A phenylalanine on a helix sat in the middle of this binding site, with hydrophobic neighbours to one side and polar ones to the other. It belonged to the small subunit of exodeoxyribonuclease 7 from Cyanophyceae, our target, and facing it was a nanobody. All structures and binding effects here were computed, not measured, and may be mistaken.

The target sequence was: MSDSTRTSRRKSASVPNQEAWNYEVTVAKVEAIVNKIESGEMELASVFDEFNAAIEYLRQCENFLAQKRQQMNLVIHTLAEETESF

The starting nanobody was: QVQLVESGGGLVQAGGSLRLSCAASGRGFIELVAGWFRQAPGKERDIVAAIVWSTGRAYYADSVKGRFTISRDNAKNTVYLQMNSLKPEDTAVYYCNALLIPSETGESYYSWGQGTQVTVSS

Co-folded model of the target and the binder:
């Protein structure tokens, strides 16, 4: 069986390209959209899609915070185990 | 799944008025944006008006400004389009569209109604 997918880690879409992603930048994008909505400066053609984009940015932020909480829990458990081995 | 149901369409003489309603049926969702689109025969569907649910801020296409008013009723989960000074060129099928978040999934999606015919005779 020849396996040509061996080299296609591609969509191995799990490449951490997200290293360019930034929490504070993403929050700023949400704030900009909210400001345009509240001021009435948003164009009619953009209202639905801009609002939907803000929701997606918020989901990204929530996922980031959840991951950081999980990482903190692991650190706390490790420290507790080290102190108990005394 | 939330269903949008339009009503209020019909035949009206030029200069007349109609009020369209779009009721969201279902439970456990938040509406973010609602709007009206229209499609005349042989043409693409064009956005007519939109309203941001939380603030009530409304947006209009230039062709309807001053004649049409979009509004919403939070208690009924209903969006309205008051159409005044109707012209034959307003003849189209009018569609309701909403951006929704179901409380249980938190994943936003667009929902479309099936449309209501508006015919303006000269």

Numbering ran sequentially along each chain, with no antibody scheme, and every substitution was in the binder. That phenylalanine was target F48, initially surrounded by binder V33, F37, I47, N97 and Y110. The binder's CDR2 lay against target I37 through V47, where a helix gave way to a loop, while CDR1 and CDR3 covered target F51, N52 and I55.

With G35L and Y110L, the first mutant was predicted to grip the target worse than the start. Binder Y110, in CDR3, had rested on target F48 and N52 and hydrogen-bonded to D49 and the F48 backbone, while G35 in CDR1 only grazed F48. No reliable pose emerged, so the missing hydroxyl and crowding at position 35 both remained possible causes.

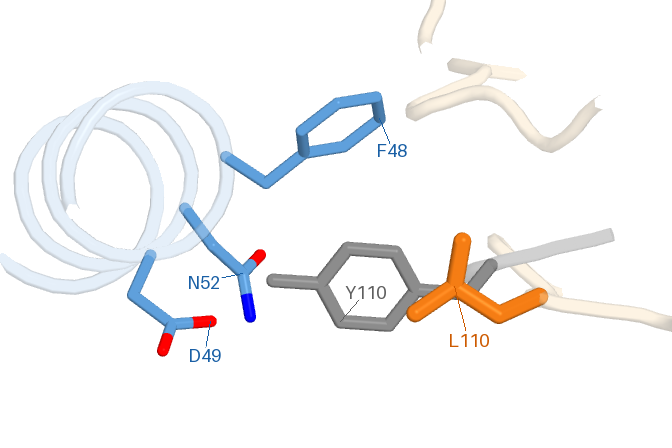
Y110L is overlaid on the earlier pose, with the old side chain gray, the new one orange, and target F48, D49 and N52 blue. Only one of the repeated predictions is pictured each time, with dashes for its possible hydrogen bonds; the text follows the consensus of the predictions, so the two can differ.

With A34K, A50I and N97D applied, predicted binding was reduced. Both binder alanines had been at the fringe of target F48, and binder N97 lay against it. The mutant could not be placed with confidence, but new charges and extra bulk plausibly suited this hydrophobic neighbourhood poorly.

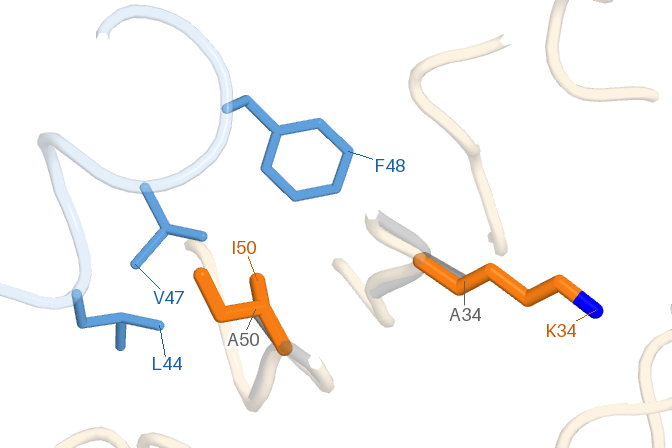
A50I and A34K are overlaid on the earlier pose near target L44, V47 and F48.

Had G35A, V52I and Y110F been made, binding would be expected to suffer severely. These looked conservative, yet they left no trustworthy pose. Phenylalanine lacked the hydroxyl that could bond to target D49, and isoleucine enlarged a CDR2 residue already touching target I37 and F51. Any of the three substitutions could have contributed.

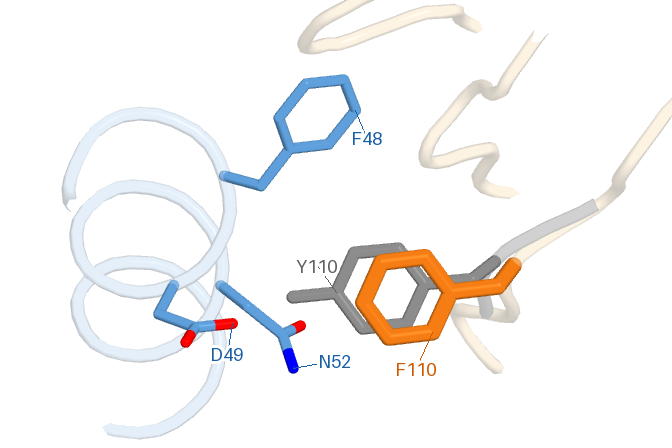
Y110F is superimposed on the earlier pose beside target F48, D49 and N52.

After L32M, A50W and Y110T, the nanobody was predicted to bind far more loosely, and its placement was uncertain. Binder L32 had covered target F51 and I55. Threonine was probably too short to replace the tyrosine, and tryptophan may have been too large beside target L44 and F48.

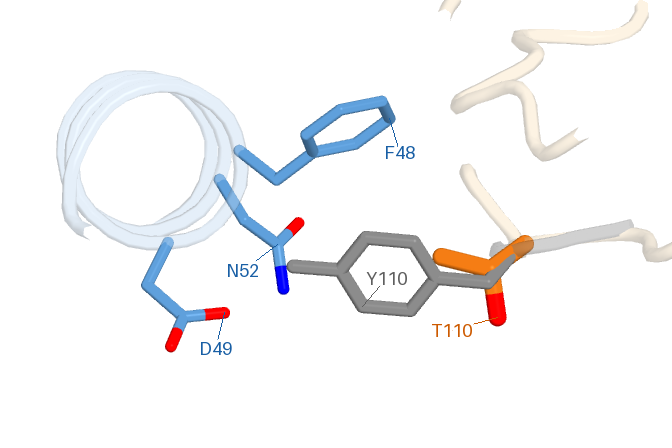
Y110T is set on the earlier pose with target F48, D49 and N52.

With R57Q and Y59F, the binder gripped the target better in the prediction, and this mutant became the current lead. Both CDR2 positions gave up backbone hydrogen bonds, 57 to target E38 and 59 to target I37. The ring at 59 stayed on target M42, L44 and V47, and binder L99 gained contact with F48. Those bonds seemed dispensable here, although the contacts, mostly losses, did not readily explain the gain.

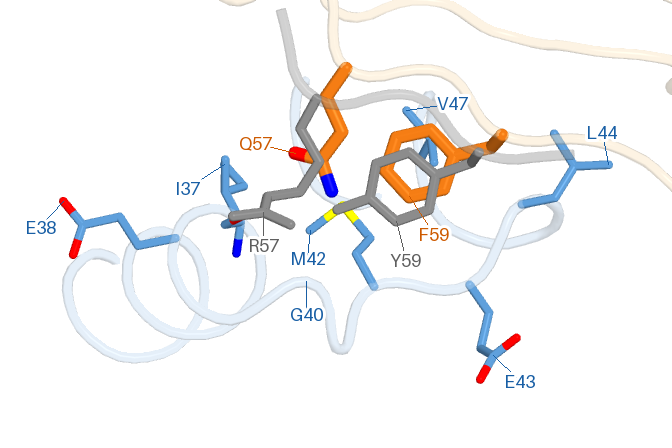
Y59F and R57Q appear with target I37, E38, G40, M42, L44 and V47.

With A50G and L99F applied to that lead, computed binding was sharply reduced. Binder L99, in CDR3, had nestled among target F48, F51 and N52. There was no dependable pose to inspect, but a rigid ring may have fitted that space badly, and glycine may have loosened CDR2.

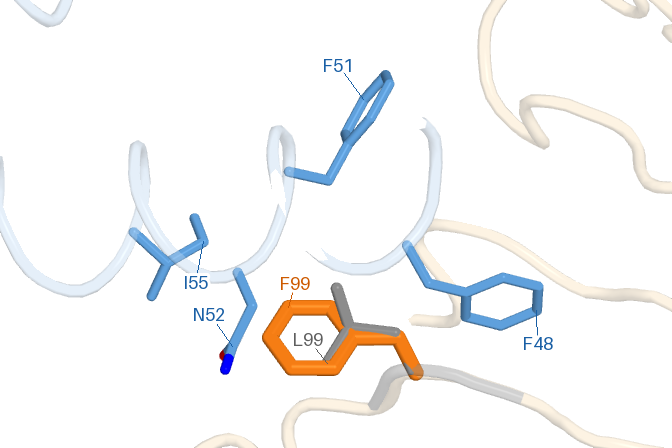
L99F is overlaid on the earlier pose among target F48, F51, N52 and I55.

Had N97Y and P102D been made, binding would be expected to improve, and both joined the current lead. Binder Y97 met target F48 as the asparagine had, while framework F37 lost its contact there. An aromatic ring plausibly made a better partner for phenylalanine. Position 102 had no lasting target contact before or after, though an indirect contribution could not be excluded.

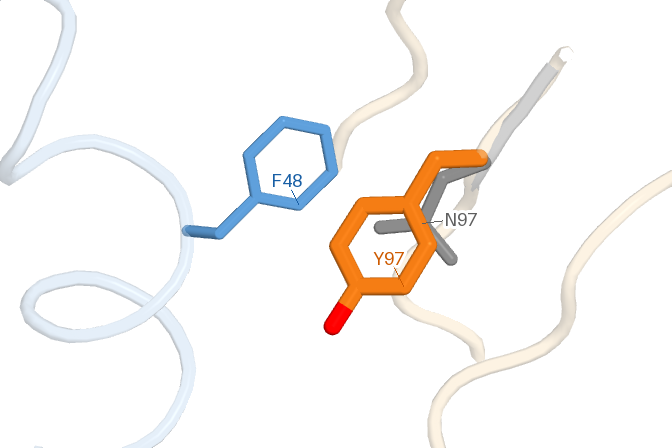
N97Y is shown beside target F48.

After F59L and S108D, modelled binding was much looser, with no convincing pose. Leucine removed the flat ring that had spanned target M42, L44 and V47. Aspartate replaced a CDR3 serine that had hydrogen-bonded to target N52, perhaps bringing negative charge too near target D49 and E56.

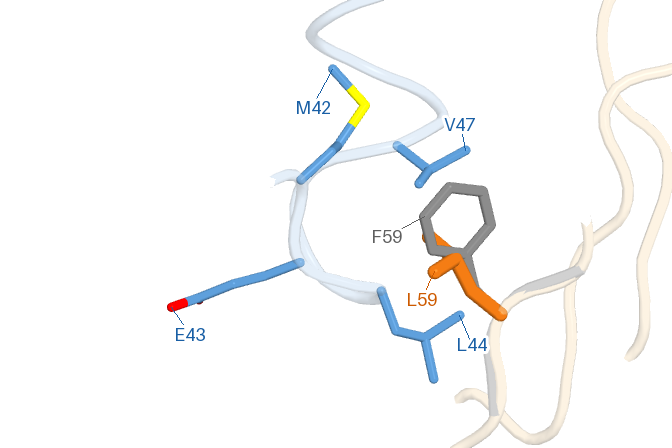
F59L is placed on the earlier pose near target M42, L44 and V47.

With T55S, F59Y and Y97N, the predicted grip was about the same, and the current lead stayed. Binder S55 gained a hydrogen bond to target E38, and Y59 recovered its bond to the target I37 backbone, but N97 scarcely reached F48. Gains in CDR2 may have cancelled a loss in CDR3.

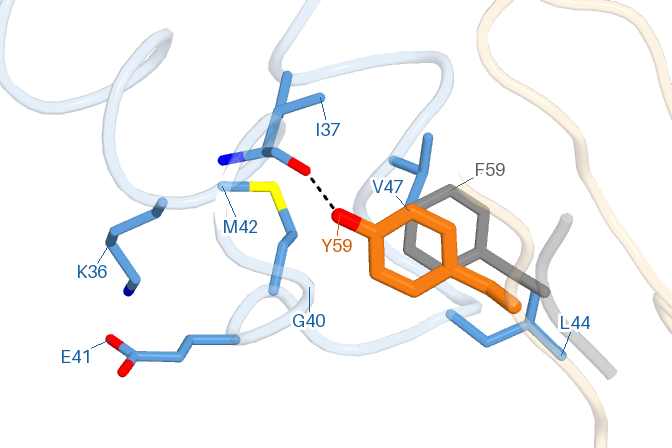
F59Y is drawn with target I37, G40, M42, L44 and V47.

With A98G and G106A applied, predicted binding was maintained, and neither was kept. Binder position 98 only brushed target F48 either way. The backbone of binder G106 had hydrogen-bonded to target R59, which the alanine merely skimmed, suggesting that this peripheral bond counted for little.

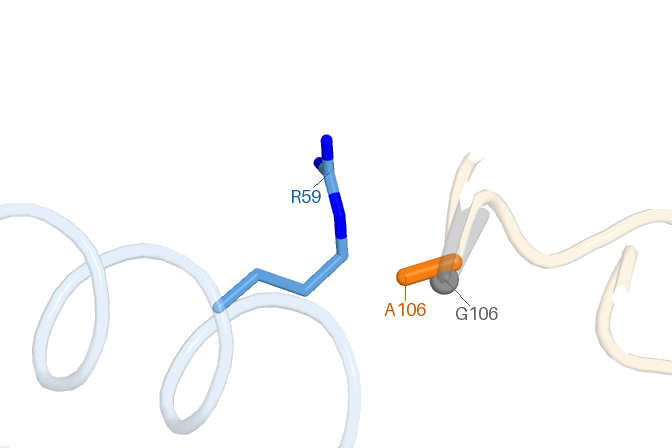
G106A appears next to target R59.

Had L99V and Y110I been made, binding would be badly compromised, according to the prediction. Both binder residues had lain against target F48 and N52, with Y110 also hydrogen-bonding to D49 and N52. No pose was secure, but shorter, beta-branched side chains probably lacked the reach, and isoleucine offered no polar group.

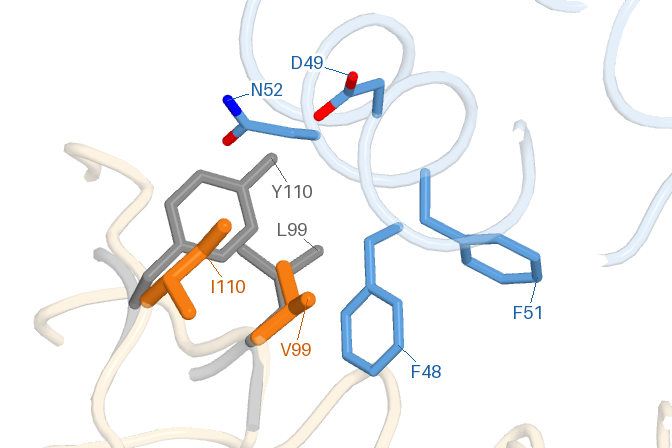
Y110I and L99V are overlaid on the earlier pose with target F48, D49, F51 and N52.

After F59W and L99Q, the binder was expected to hold far more loosely, and it found no clear position on the target. Tryptophan may have overfilled the patch at target M42, L44 and V47, while glutamine put a polar amide where leucine had met the rings of F48 and F51.

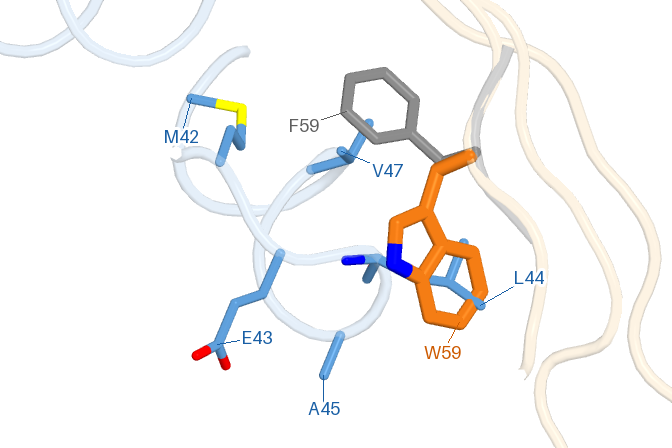
F59W is superimposed on the earlier pose beside target M42, L44 and V47.

With T55N, A58P and F59Y, the binder was predicted to grip better, and this mutant became the current lead. Where threonine had made no steady contact, binder N55 lay against target E38 and bonded to its backbone. Binder S54 and Q57 also engaged E38. Y59 kept the hydrophobic contacts and added hydrogen bonds to the backbone of target I37 and G40, although binder Y110 lost its bond to the F48 backbone. P58 stayed off the target but may have stiffened CDR2; the credit could not be divided.

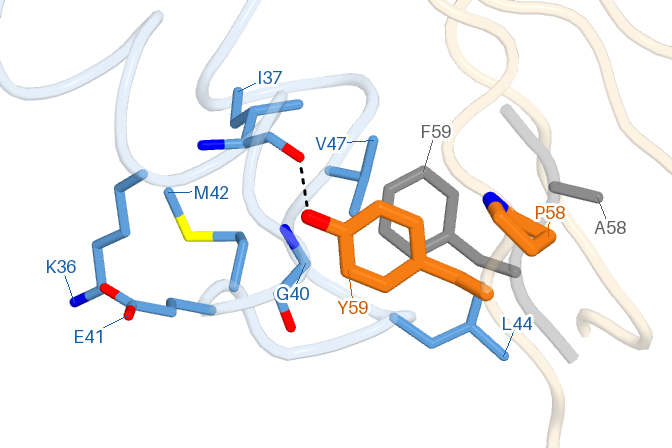
F59Y and A58P are shown with target I37, G40, M42, L44 and V47.

With N55S and Y97N applied, computed binding was reduced. Binder S55 still hydrogen-bonded to target E38, but without the asparagine's packing or backbone bond, and Y59 lost its bond to target G40. Binder N97 hardly touched F48, and the return of framework F37 to that ring apparently did not compensate.

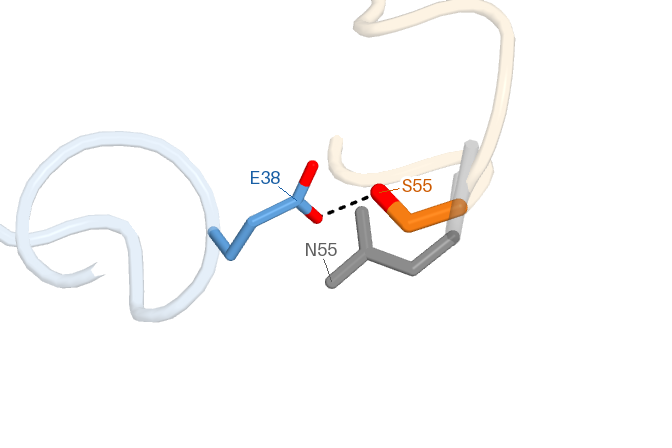
N55S is drawn beside target E38.

Had V33L, A50G and L99Y been made, binding would be expected to fall steeply. Binder L33 kept the valine's contacts with target V47, F48 and F51. Y99 left F48, touching F51 and I55 and hydrogen-bonding to N52, and G50 let go of F48 too. The CDR3 backbone also lost its bonds to target R59, so the larger side chains may have displaced that loop.

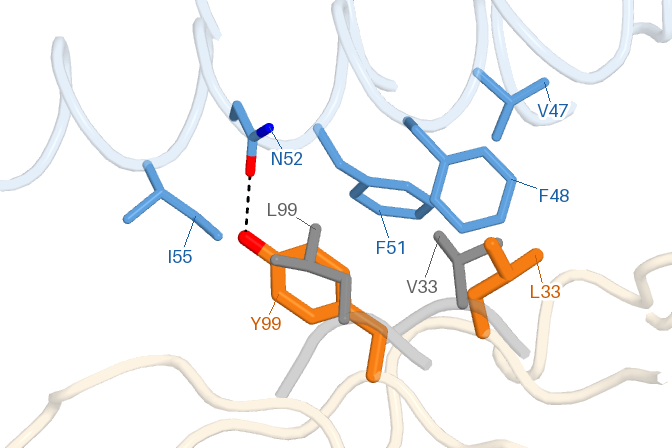
V33L and L99Y appear among target V47, F48, F51, N52 and I55.

After A50K and L99K, predicted binding was far looser, without a credible pose. Both original binder residues had touched target F48. Lysines there would presumably have had to shed water and bury their charges against a hydrophobic surface.

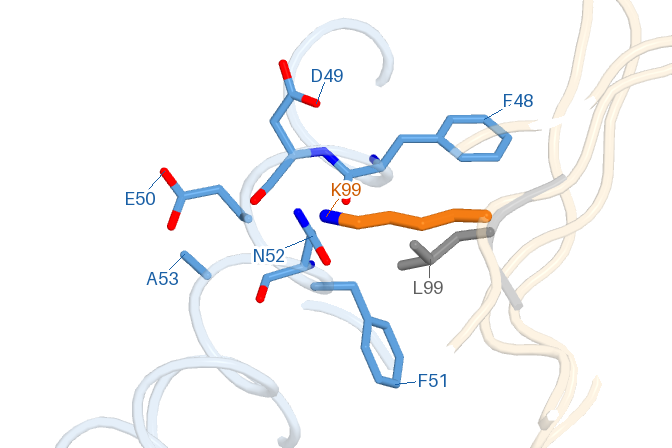
L99K is set on the earlier pose near target F48, D49, F51 and N52.

With V52G, S54D and Y59L, the modelled grip was far worse, and the pose was unresolved. Aspartate could have repelled target E38, to which the serine had bonded. Leucine could not reproduce the tyrosine's bonds to target I37 and G40, and glycine, replacing a valine in only light contact, may have made CDR2 too flexible.

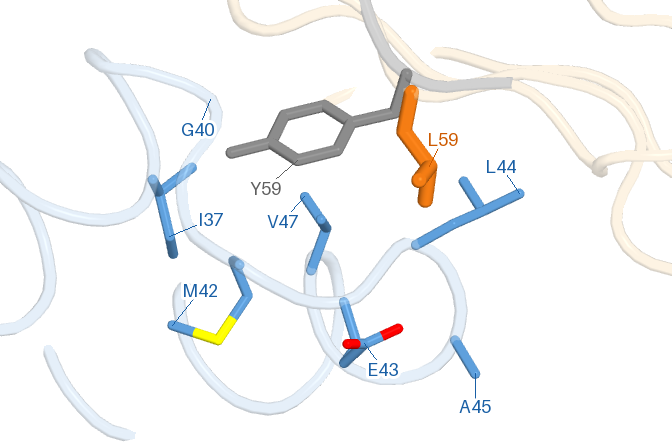
Y59L is overlaid on the earlier pose with target I37, G40, M42, L44 and V47.

The best design overall therefore carried T55N, R57Q, A58P, N97Y and P102D, with tyrosine restored at 59. It was predicted to bind far better than the start, with moderate confidence in the modelled interface.

Its sequence was: QVQLVESGGGLVQAGGSLRLSCAASGRGFIELVAGWFRQAPGKERDIVAAIVWSNGQPYYADSVKGRFTISRDNAKNTVYLQMNSLKPEDTAVYYCYALLIDSETGESYYSWGQGTQVTVSS

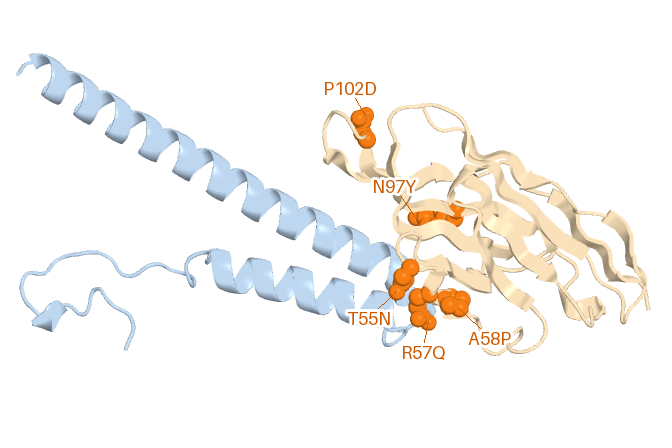
The final complex shows the target in pale blue and the binder in pale orange, with side chains that differ from the start as orange spheres.

So what did this target want from a binder? The predictions favored a close, uncharged enclosure for target F48 and F51, built from binder L32, V33, I47, A50, Y97 and L99. At its polar rim, they favored Y110 and S108, bonding to target D49 and N52. In CDR2, they favored phenylalanine or tyrosine at 59 over target M42, L44 and V47, with neutral polar residues at 54, 55 and 57 around target E38.

They disfavored charges beside target F48, acids facing its acidic residues, and leucine or tryptophan at binder position 59. Every mutant that replaced binder A50, L99 or Y110 also fared worse. Because substitutions always came in groups, each of these preferences remained an inference from predicted binding.